Minibinder variants against ClpS

The target was the ATP-dependent Clp protease adapter protein ClpS from Cyanobacteriota.

Target sequence: MALVCFGIDKFPDHCNFVNGGDGSVSTQTVEKTSTNRKLAPRYRVLLHNDDYNPMEYVVQVLMSTVPGLTQPQAVSIMMEAHTNGLALVITCALEHAEFYCETLKNHGLTSTIEPDE

Starting binder sequence: SNEEILRALREELERLKREAKKMSKKEGLTQFFTLMLFMARMKKYFPLTKKQARKLHKIMKDTYEFLKEYLKKHGASPFEKKILKYMKRVTNQ

Predicted structure:
């Protein structure tokens, strides 16, 4: 479903990133579990630079893979990966990090995980 | 509604244009690309009237032209040229 995967309907409001310009309105998904972060080892999911796929596709895959990732966040991740060769997608528990990494790779993107401290 | 979204898109474009000189180039590119990506998806997937489609096209064209002139002033890197090429393509489709 293109509208669902488009990411607009998944954001907190239909135009918040456009009106606010940075997407900070939709921060509840990861922050809601902050106490759990202190109790379990965490892993960083990384996206590597991608010269093969269209930029729109990379953004779409990021948003469809990581729950709660907003369009501005996905664009920022894609831009960072291009600029620095590498970008942080999300920090989460190992099982979720492995799932996200494999899902990104299955869609043709280059992704790795590493321990967060 | 589509009319509220189109109004918000125009307002955001005008805000970005006013703030472009105060932003880092990376921040500006991210925000202009994000805006264009949203408009491209709206053009492709939203049920727009003919009038709404014309309004959207105008906002997309203005966004592309502004960024094109902004980057022309500073010389566009290969990556920035890729962004402009995408924006031109989706505006004209």
């Amino acid at each position: 479903m293109a509208l669902v995967c488009f990411g607009i309907d998944k954001f907190p409001d239909h135009c918040n990133f456009v009106n606010g310009g940075d997407g900070s309105v939709s921060t509840q998904t990861v922050e809601k579990t902050s106490t759990n972060r202190k109790l379990a080892p965490r892993y960083r999911v990384l996206l590597h630079n991608d010269d093969y796929n269209p930029m729109e596709y990379v953004v779409q895959v990021l948003m469809s893979t990581v729950p709660g990732l907003t369009q501005p966040q996905a664009v920022s991740i894609m831009m960072e990966a291009h600029t620095n060769g590498l970008a942080l997608v999300i920090t989460c528990a190992l099982e979720h990090a492995e799932f996200y990494c494999e899902t990104l790779k299955n869609h043709g993107l280059t992704s790795t995980i590493e321990p967060d401290e | 509604s589509n009319e509220e979204i189109l109004r918000a898109l125009r307002e955001e474009l005008e805000r970005l244009k006013r703030e472009a000189k105060k932003m880092s180039k990376k921040e500006g590119l991210t925000q202009f690309f994000t805006l264009m990506l949203f408009m491209a998806r709206m053009k492709k997937y939203f049920p727009l009237t003919k009038k709404q489609a014309r309004k959207l096209h105008k906002i997309m064209k203005d966004t592309y032209e502004f960024l094109k002139e902004y980057l022309k002033k500073h010389g566009a890197s290969p990556f920035e040229k890729k962004i402009l090429k995408y924006m031109k393509r989706v505006t004209n489709q």

All structures and binding outcomes here were predicted by computation, and none was measured.

Step 1. The sequence containing L9F/F79I was predicted to bind about as tightly as the start, which remained the running best. In binder helix 4, F79 had rested against target M55, M79 and H82, while the smaller isoleucine reached only H82. New contacts in a shifted pose may have compensated: binder F9 met target L3, binder L29 met target M79, and binder F38 met target Q71.

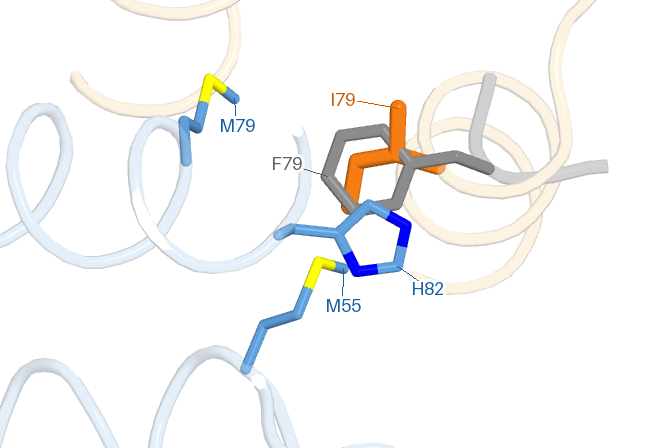
F79I beside target M55, M79 and H82, with the old side chain gray, the new one orange and target residues blue. Here and below, any dashes link polar atoms that lie close in one sampled model; the text counts only contacts that most of the models share.

Step 2. So here's the deal with E11N/R41M/F79L: modelled binding was about the same, and the start stayed. Leucine kept target M79 and H82, suggesting that position 79 did not need a ring. The binder moved, and both R41 and the T34 backbone lost their hydrogen bonds to target Q71. Neither N11 nor M41 made lasting contact.

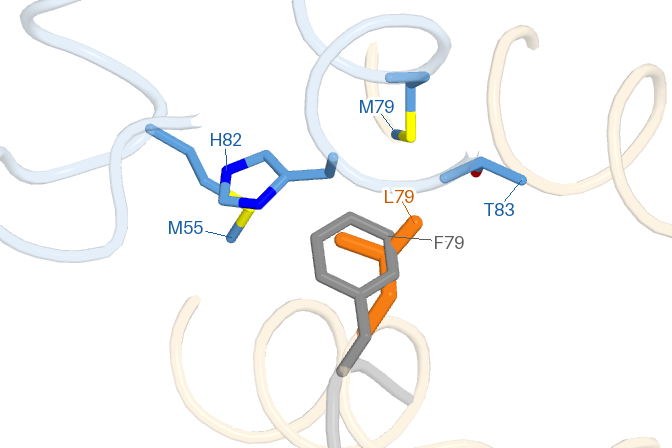
F79L with target M55, M79, H82 and T83.

Step 3. Against the running best, A8S/F38I/F79N was predicted to underperform badly. Binder A8 had been off the interface, F38 had touched target I8, and F79 had covered two target methionines and H82. Polar asparagine plausibly suited that patch poorly, but there was no reliable pose to check, and the mutations were not separated.

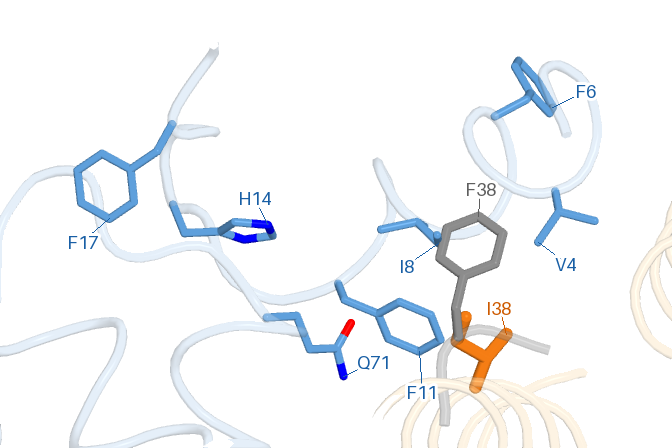
F38I amid target residues including F6, I8 and Q71.

Step 4. The sequence containing L37V/F38S bound more loosely in the prediction. Both mutations shortened side chains in binder helix 2, where L37 had lain against target E56, V59 and Q71, and F38 against target I8. Lost nonpolar surface was a likely cause, though the variant could not be placed with confidence.

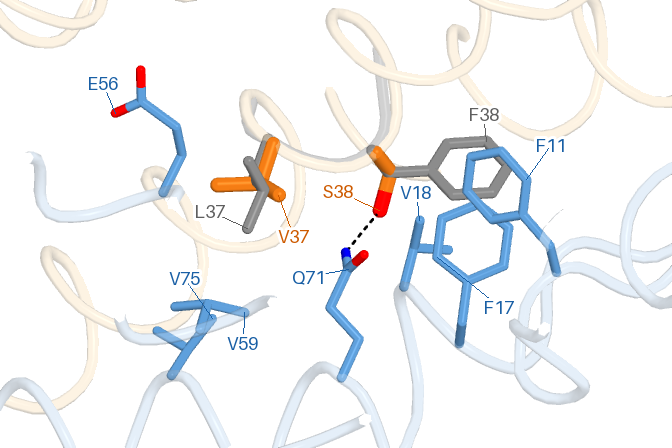
L37V and F38S with target residues including E56, V59, Q71 and V75.

Step 5. With F79I alone, computed binding was about the same, so the running best did not change. Isoleucine again held only target H82. As the pose adjusted, target M79 lost binder F33 but gained binder L29, perhaps an even trade.

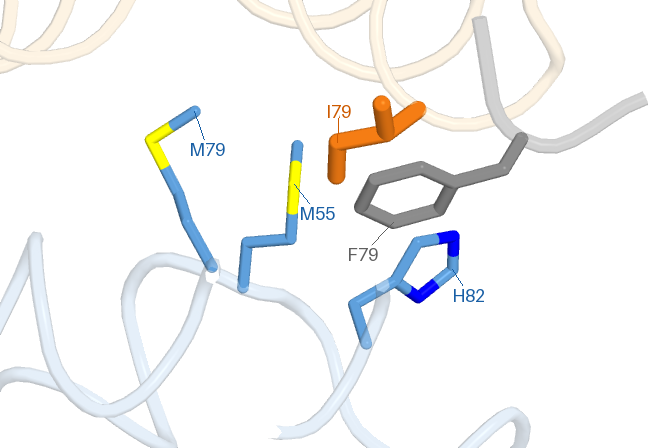
F79I next to target M55, M79 and H82.

Step 6. L37T underperformed the running best in predicted binding and gave no dependable pose. Threonine is shorter and more polar than leucine, so it probably could not fill the space among target E56, V59 and Q71. This single mutation showed that binder L37 mattered in its own right.

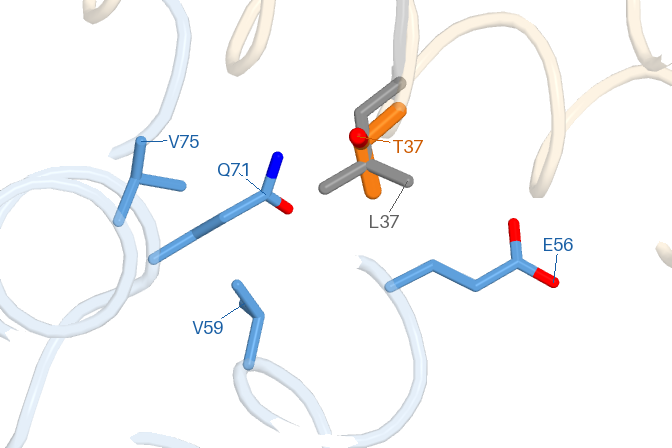
L37T with target E56, V59, Q71 and V75.

Step 7. The sequence containing F79S was expected to bind more loosely. Serine touched target H82 and T83 but neither methionine. In the altered pose, binder K82 exchanged its contact with target M55 for a salt bridge to target D51, and binder T34 lost its backbone hydrogen bond. Since isoleucine had been tolerated, position 79 seemed to need some hydrophobic bulk.

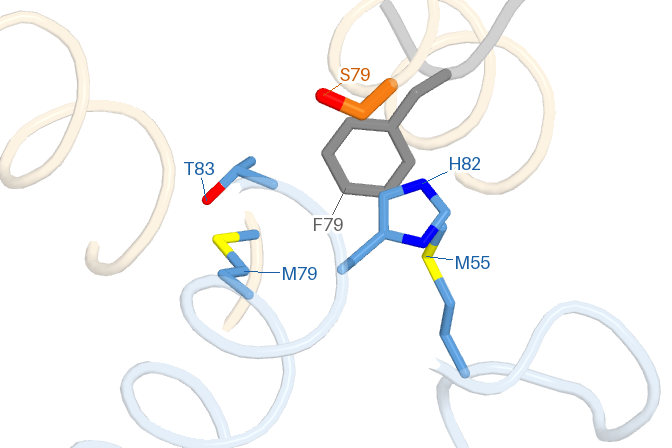
F79S beside target M55, M79, H82 and T83.

Step 8. As for E12H/T34H, it was modelled to bind worse, with no trustworthy pose. Binder E12 had made no stable contact, whereas T34 had sat against target P72 and formed a backbone hydrogen bond to target Q71. A histidine ring may have been too bulky there, although T34H was not tested alone.

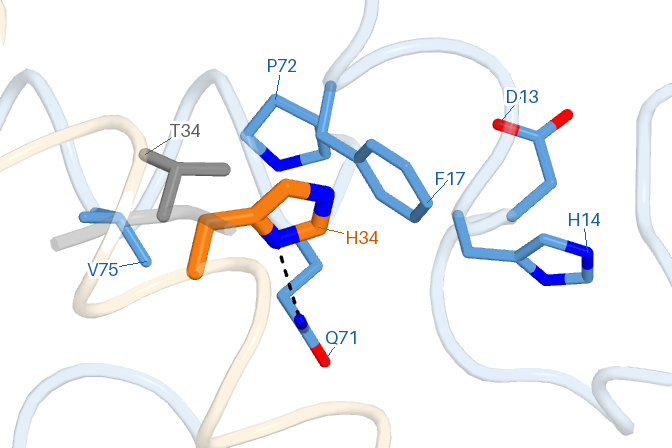
T34H among target residues including Q71, P72 and V75.

Step 9. The pair L9M/T30V was predicted to outperform the running best by a wide margin, and replaced it. In helix 2, valine kept threonine's contacts with target V75 and S76 while swapping a hydroxyl for a methyl, which probably made it easier to bury. Binder M9 only grazed target L3, making V30 the likelier contributor, though neither mutation was isolated. The binder also shifted, bringing its L29 onto target M79 and giving up the T34 backbone hydrogen bond.

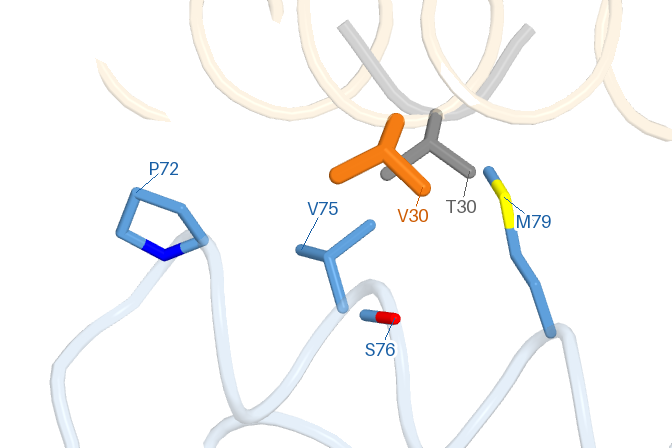
T30V with target P72, V75, S76 and M79.

Step 10. The sequence adding F38Q was computed to bind more tightly and became the running best. Binder F38 had by then been leaning on target F6 and Q71. Glutamine instead formed a hydrogen bond to Q71 as the pose moved. An amide can both donate and accept hydrogen bonds, which may have made it a better partner for the target's glutamine.

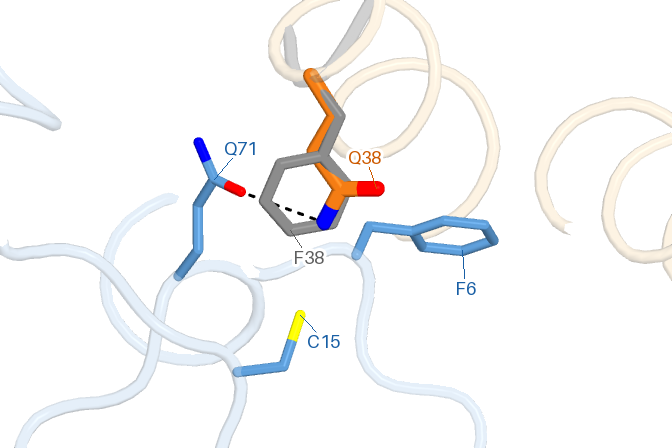
F38Q in an overlay of the two binders, with target F6, C15 and Q71.

Step 11. Here's how F33K/Y45F went: predicted binding was far worse, and the pose was uncertain. Binder F33 had nestled among target M55, V75, M78 and M79, while Y45 had no regular partner. Putting a charged lysine into that hydrophobic cluster was the more plausible problem.

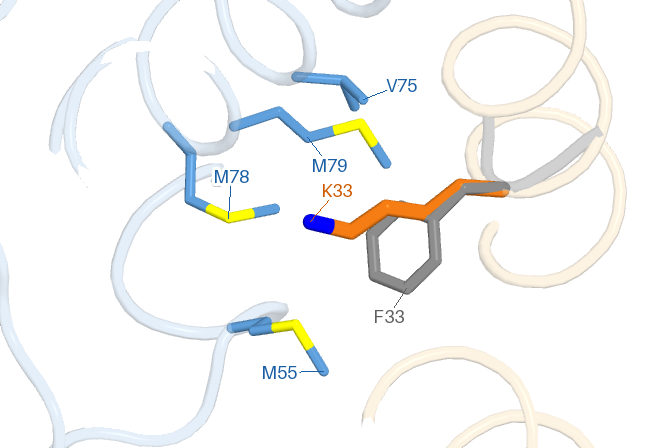
F33K superimposed on the earlier pose, with target M55, V75, M78 and M79.

Step 12. The set L29V/R41Q/F79I outperformed the running best in the prediction and was carried forward. Binder V29 kept leucine's contact with target M79, and position 41 had no persistent contact before or after. Binder I79 held target M79 and H82 but no longer reached M55, and the shifted F33 lost target M79. These contacts did not explain the gain, and F79I alone had been neutral in the starting design.

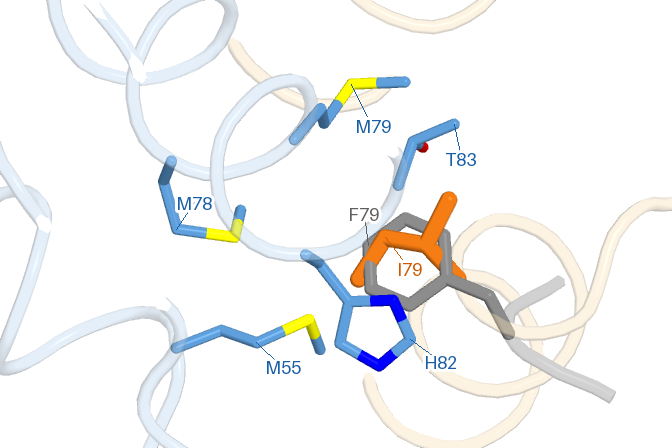
F79I with target M55, M78, M79, H82 and T83.

Step 13. The sequence containing E12I/V30L was predicted to bind far more loosely. Binder V30 had fitted against target P72, V75, S76 and M79, but leucine kept only the last two. The longer side chain may have pushed the helix out of place, and a new contact between binder F46 and target F11 evidently did not compensate. Position 12 merely went from brushing target M1 to brushing A2.

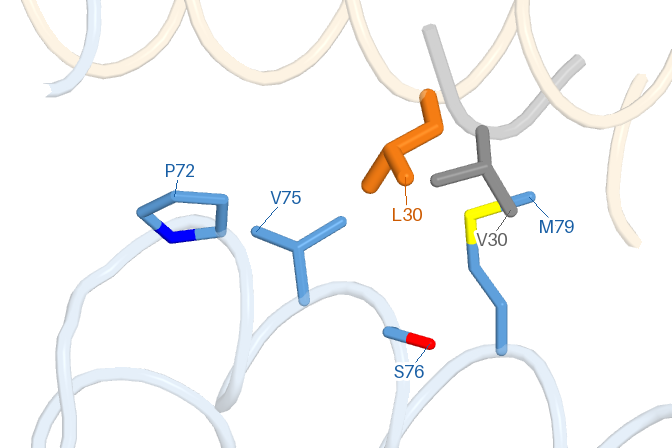
V30L beside target P72, V75, S76 and M79.

Step 14. The story with L37Q/Q38M/Q41I was much worse modelled binding and no credible pose. Glutamine put a polar group where binder L37 had met target E56 and V59, and methionine could not reproduce the amide hydrogen bond to target Q71. Either could have hurt, whereas binder Q41 had no steady contact to lose.

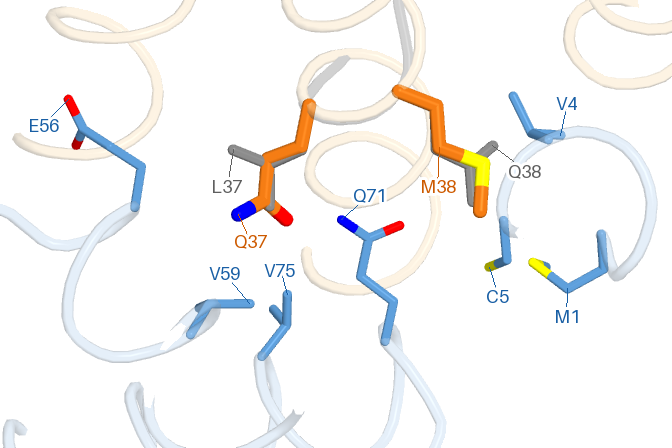
L37Q and Q38M superimposed on the earlier pose, with target residues including E56, V59 and Q71.

Step 15. Against the running best, L37H/Q38Y/Y86R fell far short in predicted binding. Binder H37 left target E56 and V59 and hydrogen-bonded to target D13. Y38 traded the hydrogen bond for packing against target L3, I8, F11 and Q71, and R86 added a salt bridge to target E56, which tyrosine had simply touched. The repositioned binder gained further contacts near the target's N-terminus, but its F33 lost target M55 and M78. The new contacts apparently could not replace the original hydrophobic fit.

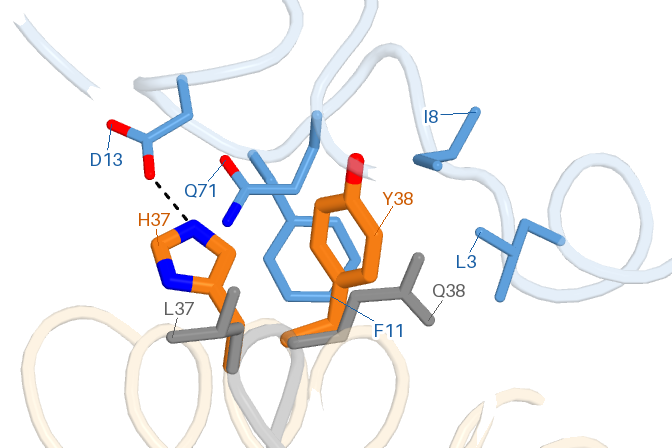
L37H and Q38Y in an overlay of the two binders, with target L3, I8, F11, D13 and Q71.

Step 16. The sequence containing I5V/I83M bound with roughly unchanged tightness in the calculation and was not kept. In helix 4, methionine covered target M55 and M79 just as isoleucine had, consistent with one hydrophobic side chain standing in for another. Binder position 5 switched from target F6 to A2, and binder F33 lost target M78.

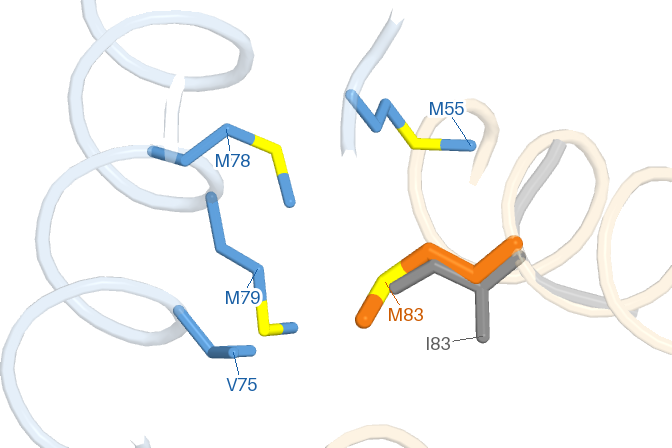
I83M with target M55, V75, M78 and M79.

Step 17. Here's the deal with I79N/K82R: it was expected to bind far worse. In a shifted pose, asparagine kept target H82 but lost M79. Binder K82 had rested on target M55, whereas arginine only skimmed M55 and H82. Both mutations loosened contact with the methionines, so both may have contributed, and the result agreed with the earlier polar substitutions at position 79.

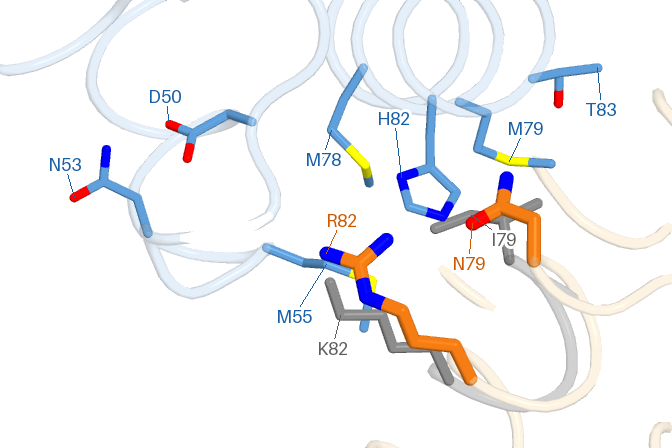
I79N and K82R with target residues including M55, M79 and H82.

Step 18. E12F roughly matched the running best in predicted binding and was not adopted. In binder helix 1, glutamate had just brushed target M1, and phenylalanine found no lasting partner. That tolerance suggested T34H and V30L had been the damaging mutations in steps 8 and 13.

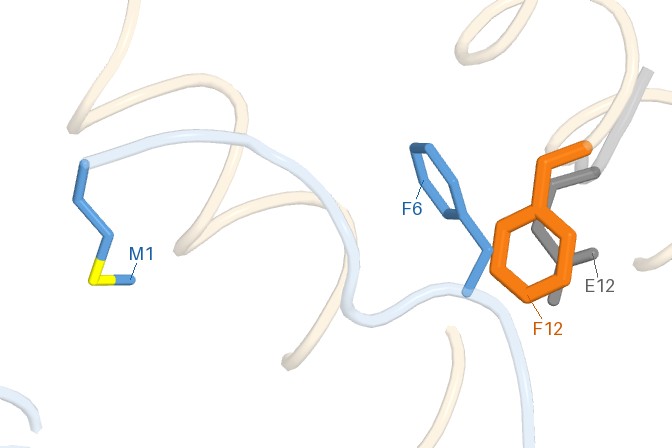
E12F with target M1 and F6.

The best design overall came from step 12 and carried L9M/L29V/T30V/F38Q/R41Q/F79I. It was predicted to bind far better than the start, with a confidently modelled interface.

Final binder sequence: SNEEILRAMREELERLKREAKKMSKKEGVVQFFTLMLQMAQMKKYFPLTKKQARKLHKIMKDTYEFLKEYLKKHGASPIEKKILKYMKRVTNQ

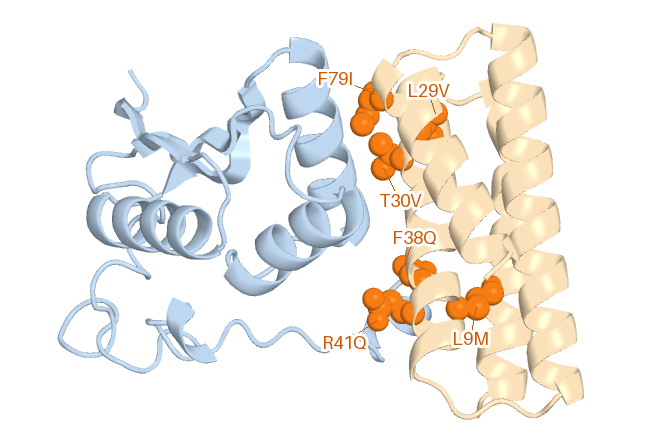
The whole final complex, with the target pale blue, the binder pale orange and side chains that differ from the start as orange spheres.

The predictions favored a close hydrophobic fit to the target's methionine-rich helices, carried by binder helices 2 and 4. On helix 2, that meant a compact valine at 30 against target P72, V75, S76 and M79, phenylalanine at 33 against target M55, V75 and M78, and leucine at 37 against target E56 and V59. Beside these, a small threonine at 34 fitted against target P72, and glutamine at 38 hydrogen-bonded to target Q71. On helix 4, they favored hydrophobic side chains at 79 (F, I or L) and 83 (I or M). Binder K82 lay against target M55, while binder Y86 and R89 met target E56 through packing and a salt bridge, respectively.

The mutations to avoid, by these predictions, were small polar residues at 79 and shorter or polar ones at 37. Combined mutations also argued against a charge at 33 and extra bulk at 30 or 34. Added contacts with the target's N-terminal stretch did not appear to make up for disturbing that central fit.